Our target was holo-[acyl-carrier-protein] synthase from Anaerolineae: MVLGVGIDIVEIKEIADSIQNEAFLRRVFTHAELKAVERYRNKAEHLAGKFAAKEAFMKAIGAGIQQEVWFTQIEVLSDESGKPHIHASGEAEKRMKETNAAQIHVSISHAGDVAVAVVILDR

We began with this nanobody as the binder: QVQLVESGGGLVQAGGSLRLSCAASGSISRIRMMGWYRQAPGKQRELVAAIFSNGNVDYADSVKGRFTLSRDNAKNTVYLQMNSLKPEDTAVYYCNVQSRGNYWGQGTQVTVSS

Predicted complex (target, then binder):
Amino acid sequence: MVLGVGIDIVEIKEIADSIQNEAFLRRVFTHAELKAVERYRNKAEHLAGKFAAKEAFMKAIGAGIQQEVWFTQIEVLSDESGKPHIHASGEAEKRMKETNAAQIHVSISHAGDVAVAVVILDR
Amino acid sequence: QVQLVESGGGLVQAGGSLRLSCAASGSISRIRMMGWYRQAPGKQRELVAAIFSNGNVDYADSVKGRFTLSRDNAKNTVYLQMNSLKPEDTAVYYCNVQSRGNYWGQGTQVTVSS
């Protein structure tokens, strides 16, 4: 049973500009996420995908309950096949469980200058 | 394009208070972060306080408990209430907005005399 759906579209240039700000970088991305993109020339593209996924997750858990959920509690990493996964911790995990969701599905796509992510919270 | 209007700086004695404001106008799309940085003479610009799109606020350790950042979403304005000011807080304070671009205010001088 689908319990929540969120989608977000992010301009890659927006993220390229934002990650020049240390507060944004450190408060939005985990160490593991930053480590995972070190090997790419187009870091901003990969980080834009992760950011879109975090925003989509926040939308999926519902309006008005996002305030104490930190972006770093929504960790977006890929498995060996390149498939993205979300690990929720802290307040993000608590809010997800309050929706009765047990599974998080995420898909990320890039086209031109944008990244898009969809998150589905499932029973 | 985003325009930033800063106000509220000035001279104050140690222990005093000031309230800074920064109003953003123009082509305002999705604001991801708004806040304040400061730069003292001979030092690097440092974060003071920032509010993110989800409402979370990040403070520098040196100002926690003394400074409060708040936002009026209807006016696209952030306020920095600075209490218990110390001479170490003397700096030029810059408003920063992260949206479709990275925008900085012109800076406002805050001077705290002992």

The site on the target combined acidic residues (D8, E11, E14, E55), a hydrophobic patch around F24 and F51, the basic R27, and a stretch from Q66 to F71. Numbering runs sequentially along each chain, without an antibody scheme. All structures and changes in binding were computed, and none was checked by experiment.

## Variant 1: N56→Y

We started in the binder's CDR2, where N56 hydrogen-bonded to the backbone of target V69 and rested against W70. Tyrosine was predicted to impair binding. No reliable pose emerged, though a rigid ring may have fitted poorly beside that backbone.

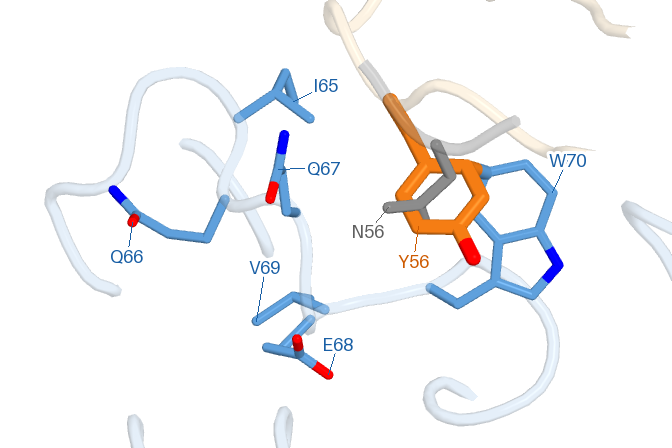
N56→Y near target V69 and W70, with the old side chain gray, the new one orange and target residues blue. In every panel, a dashed line is a polar contact in that particular model; the discussion ignores those that don't recur across predictions.

## Variant 2: N56→Q

Glutamine kept the amide that had met target V69, one carbon farther out. This variant ranked worse than the start. Its placement was uncertain, but perhaps the hydrogen bond depended on asparagine's exact reach.

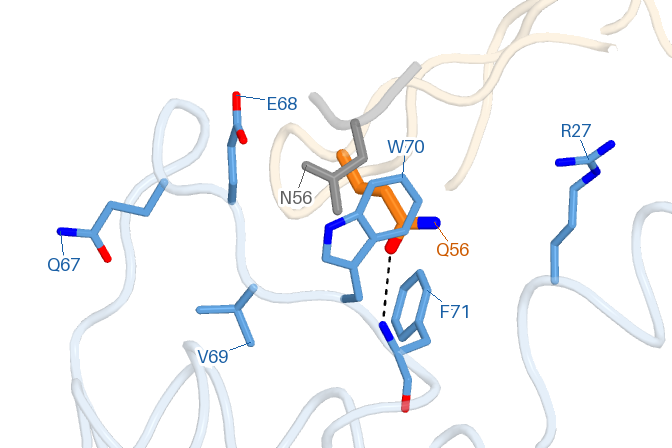
N56→Q beside target E68, V69 and W70.

## Variant 3: S99→R

In CDR3, arginine replaced a serine that only grazed target E14. Predicted binding was reduced. An opposite charge nearby was evidently not enough, and without a dependable pose the cause stayed open.

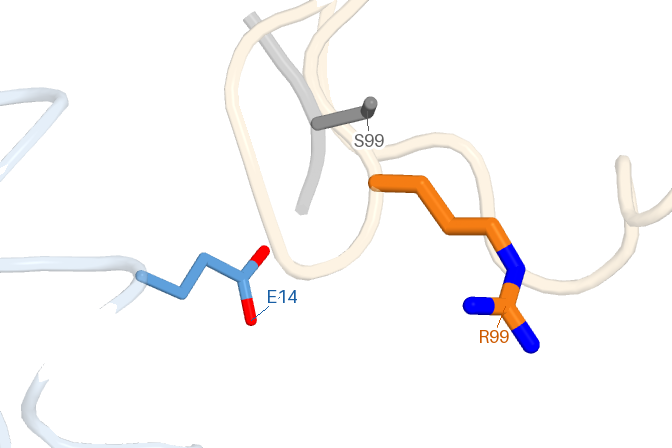
S99→R with target E14.

## Variant 4: F52→L

Binder F52, in CDR2, lay against target F24 and R27. Leucine was predicted to weaken binding. The complex could not be modelled with confidence; plausibly, a smaller, branched side chain covered those neighbours less well than a flat ring.

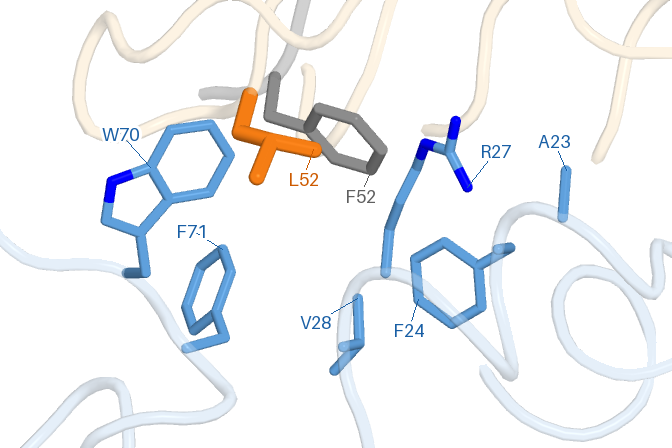
F52→L among target F24, R27 and V28.

## Variant 5: S53→D

Next door, binder S53 brushed target E55 and F71. Aspartate was inferior by the score, so the starting design remained our reference. No convincing pose was found, but repulsion from target E55 was a reasonable suspicion.

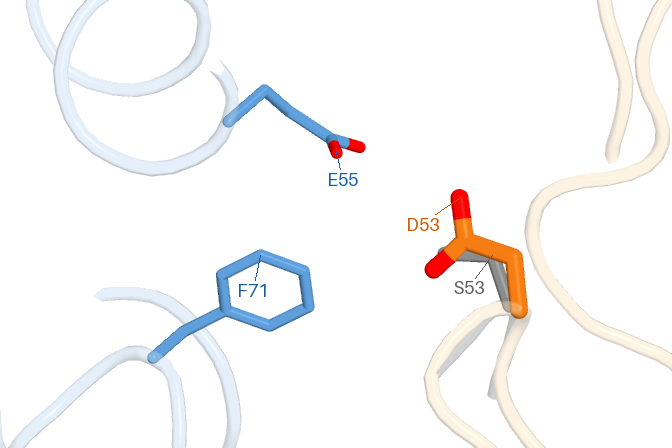
S53→D laid onto the earlier pose, with target E55 and F71.

## Variant 6: R100→G

Glycine removed the CDR3 side chain that formed a salt bridge with target E11. The mutation was predicted to improve binding and was carried forward. The backbone of G100 now hydrogen-bonded to target E14, while binder F52 lost contact with target F24. Glycine's flexibility may have let the loop settle closer.

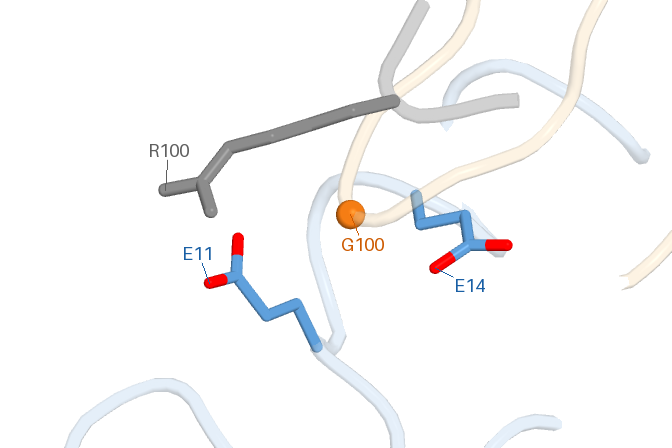
R100→G with target E11 and E14.

## Variant 7: G100→M

Methionine then replaced that glycine, whose backbone had reached target E14. It ranked far worse than the best design so far and gave no trustworthy pose. Taken with arginine, this suggested that long side chains hindered the loop here.

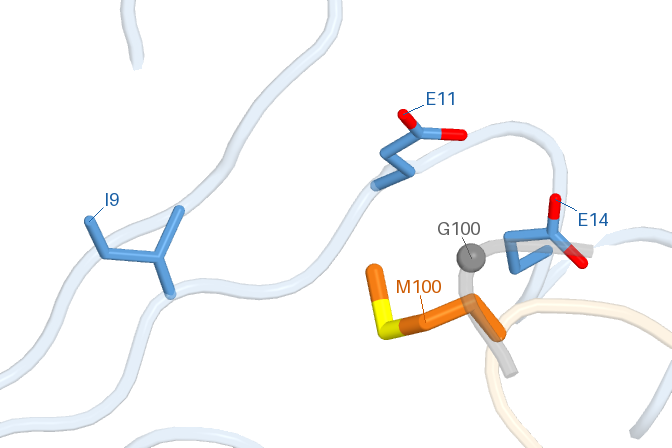
G100→M near target I9, E11 and E14.

## Variant 8: R32→Q

In CDR1, R32 formed salt bridges with target D8, E14 and E55, hydrogen-bonded to the I9 backbone, and leaned on E14 and F51. With glutamine, predicted binding was sharply reduced. The pose was unresolved; a shorter, neutral amide probably gave up the charge pairing and offered little packing in return.

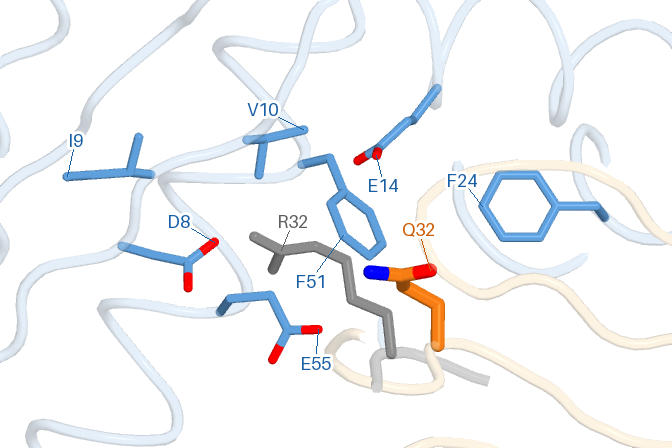
R32→Q among target D8, E14, F51 and E55.

## Variant 9: S53→T

Binder S53, by now hydrogen-bonded to target E55, became threonine. Predicted binding was essentially unchanged, and serine stayed. T53 held no stable contact, and binder Y37 and N54 lost contacts with target N21 and M58, respectively. Binder N102 meanwhile reached target D17 and S18, perhaps compensating.

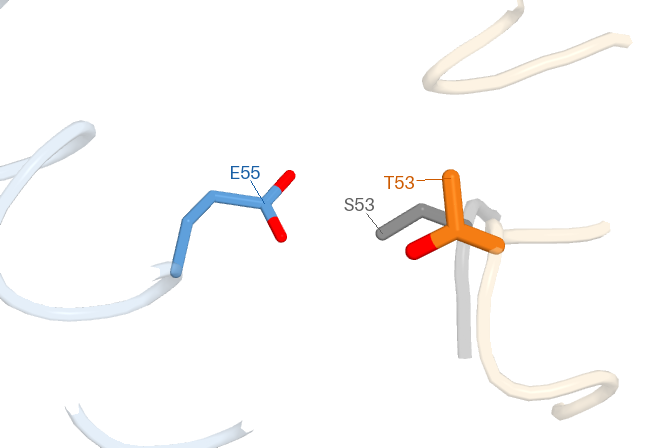
S53→T beside target E55.

## Variant 10: R30→M

In CDR1, R30 paired with target D8 but also sat near the like-charged K59. Methionine ranked about the same and was not kept. It scarcely met either residue, so losing an attraction and a repulsion together may have balanced out.

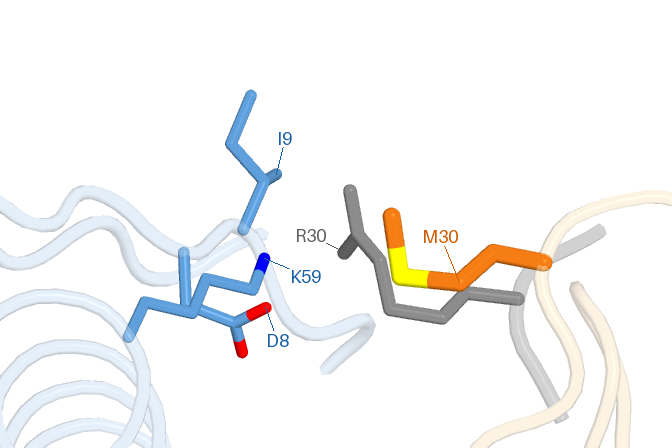
R30→M with target D8, I9 and K59.

## Variant 11: Q98→L

Back in CDR3, Q98 touched target S18 and hydrogen-bonded to it. Leucine was predicted to strengthen binding, and it joined G100 in the best design so far. It lay against target S18 and also reached F24. Covering that aromatic ring was probably worth more than the hydrogen bond.

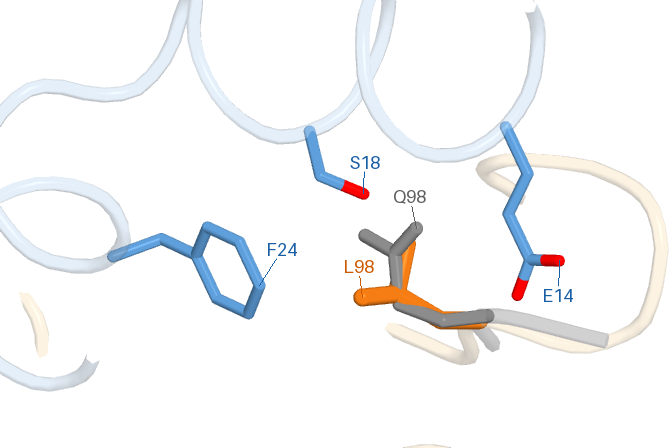
Q98→L near target S18 and F24.

## Variant 12: D58→Q

In CDR2, D58 formed a salt bridge with target R27 and nestled against R27 and W70. Glutamine ranked worse. It kept the packing but offered only a neutral hydrogen bond to R27, suggesting that the charge mattered. Binder N54 and N56 also lost hydrogen bonds to the target backbone, although binder N102 gained contacts.

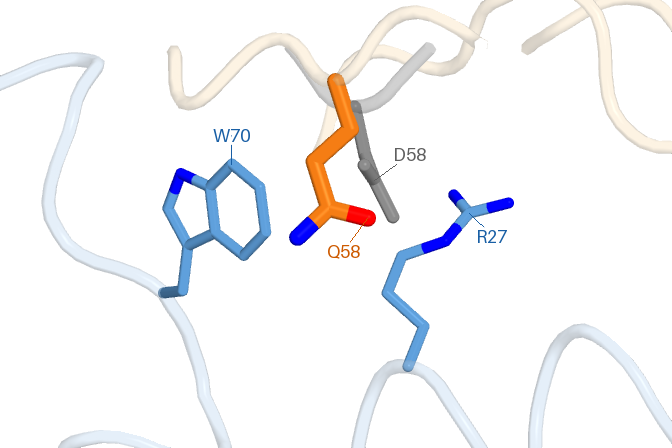
D58→Q with target R27 and W70.

## Variant 13: M33→K

Lysine replaced CDR1's M33, which rested on target F24. This was predicted to impair binding severely. K33 hardly reached the ring, and binder N56 lost its packing against target E68. The likely problem was a charge where the target presented a nonpolar surface, since taking water away from a charged group is costly.

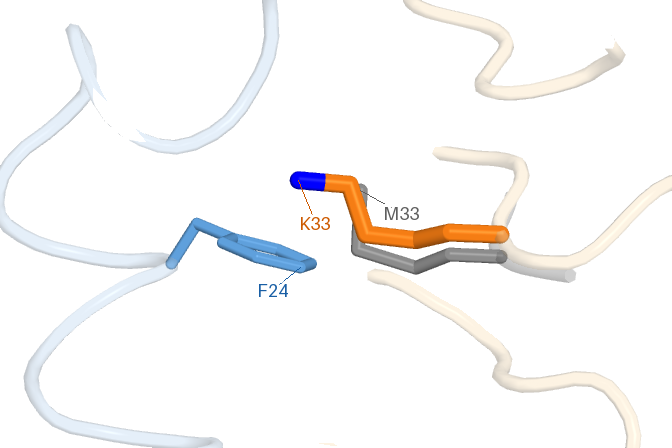
M33→K beside target F24.

## Variant 14: N56→W

At this stage, binder N56 hydrogen-bonded to the backbones of target E68 and V69 and touched E68 and W70. Tryptophan was inferior by the score. Only the contact with target W70 survived, so the bulky ring apparently did not repay the lost bonds.

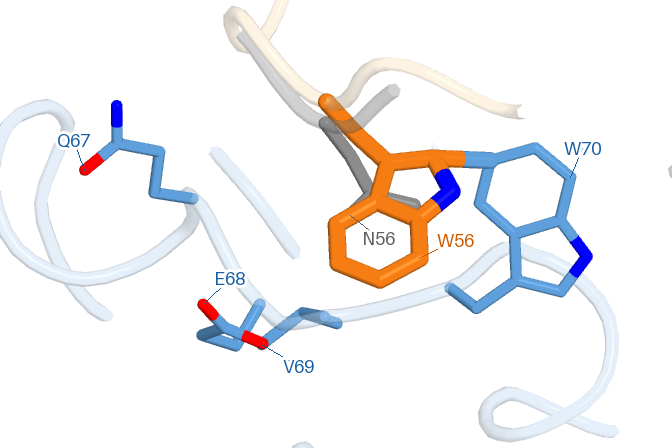
N56→W near target E68, V69 and W70.

## Variant 15: R32→Y

Tyrosine took the place of binder R32, with its salt bridges to target D8, E14 and E55. Predicted binding was improved, and the mutation was kept. Y32 settled against target V10, E14, I15, F24 and F51 and hydrogen-bonded to E14. Elsewhere, binder S29, F52 and N54 gained contacts with target E14, V28 and F71, respectively, while N54 lost its bond to the target Q66 backbone.

The site seemed to be a hydrophobic pocket with an acidic rim. On that reading, arginine served the rim, tyrosine filled the pocket, and glutamine did neither well.

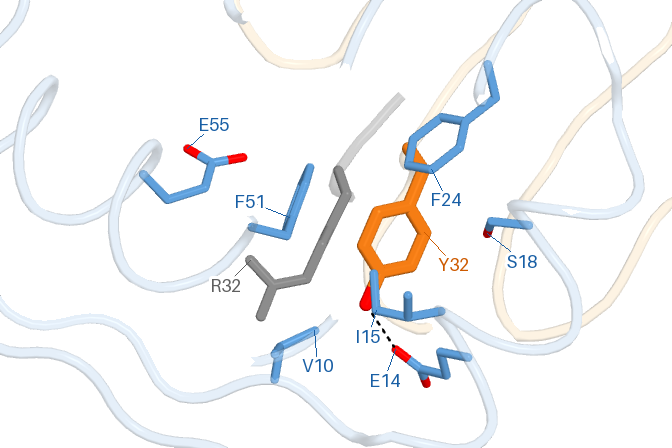
R32→Y among target V10, E14, I15, F24 and F51.

## Variant 16: N56→K

Lysine replaced binder N56, which still bonded to the backbones of target E68 and V69. This variant ranked better and became the best design so far. K56 gave up those bonds and lay along target Q67, V69 and W70. Binder N54 now touched target Q66 and hydrogen-bonded to the backbones of Q66 and Q67. A long, flexible chain may have followed this surface better than rings or glutamine could, letting its neighbour engage.

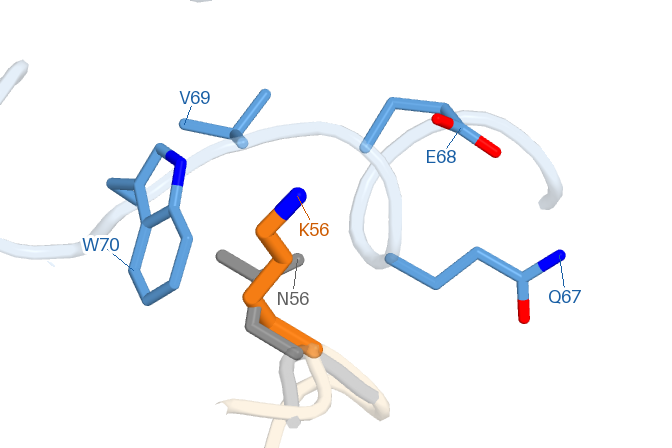
N56→K beside target Q67, V69 and W70.

## Variant 17: K56→V

That lysine, lying against target Q67, V69 and W70, was shortened to valine. The change was predicted to weaken binding. V56 still met target Q67 and W70 but missed V69, and binder N54 lost its newly gained contacts, supporting the idea that reach mattered.

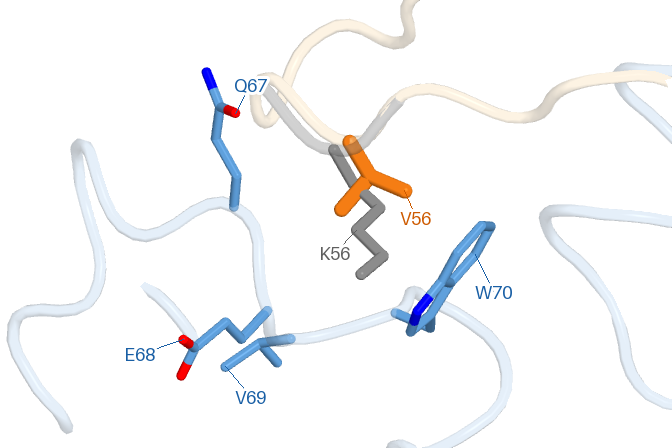
K56→V with target Q67, V69 and W70.

## Variant 18: F52→W

Binder F52, now against target F24, R27 and V28, was enlarged to tryptophan. It ranked far worse. The binder adopted a different pose, with W52 touching target F24, R27 and W70. Presumably the larger ring did not fit the original arrangement.

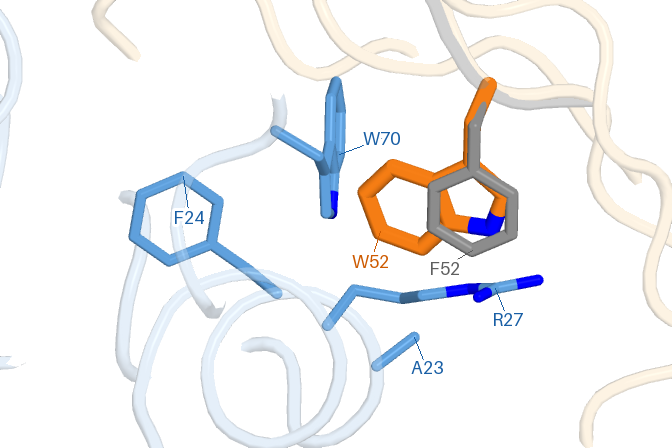
F52→W with the old binder laid onto the new pose, near target F24, R27 and W70.

## What the predictions favored

The best design overall was variant 16, carrying R32→Y, N56→K, Q98→L and R100→G: QVQLVESGGGLVQAGGSLRLSCAASGSISRIYMMGWYRQAPGKQRELVAAIFSNGKVDYADSVKGRFTLSRDNAKNTVYLQMNSLKPEDTAVYYCNVLSGGNYWGQGTQVTVSS

It ranked far better than the start, and its interface was modelled with confidence.

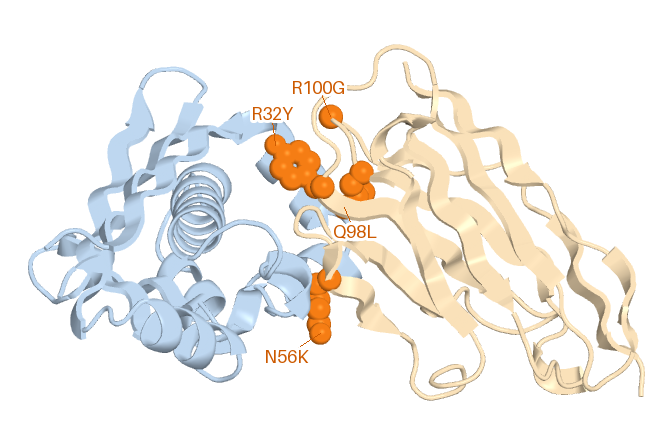
The final complex, with the target pale blue, the binder pale orange and the mutated side chains as orange spheres.

So what did this target want? The predictions favored hydrophobic cover around target F24, supplied by the binder's tyrosine at 32, methionine at 33, phenylalanine at 52 and leucine at 98. Around that core, they preferred an acidic binder residue at 58 facing target R27, and glycine at binder position 100. Along target Q66 to W70, they favored a long, flexible lysine at binder position 56, with neighbouring N54 bonding to the target backbone.

In the binder, they argued against lysine at 33, glutamine at 32 or 58, a smaller or larger side chain at 52, aspartate at 53, arginine at 99 and long side chains at 100. At 56, they disfavored aromatic rings, glutamine and valine. Salt bridges had to be judged individually: the one at 58 appeared worth keeping, while those at 32 and 100 could be traded for a better predicted fit.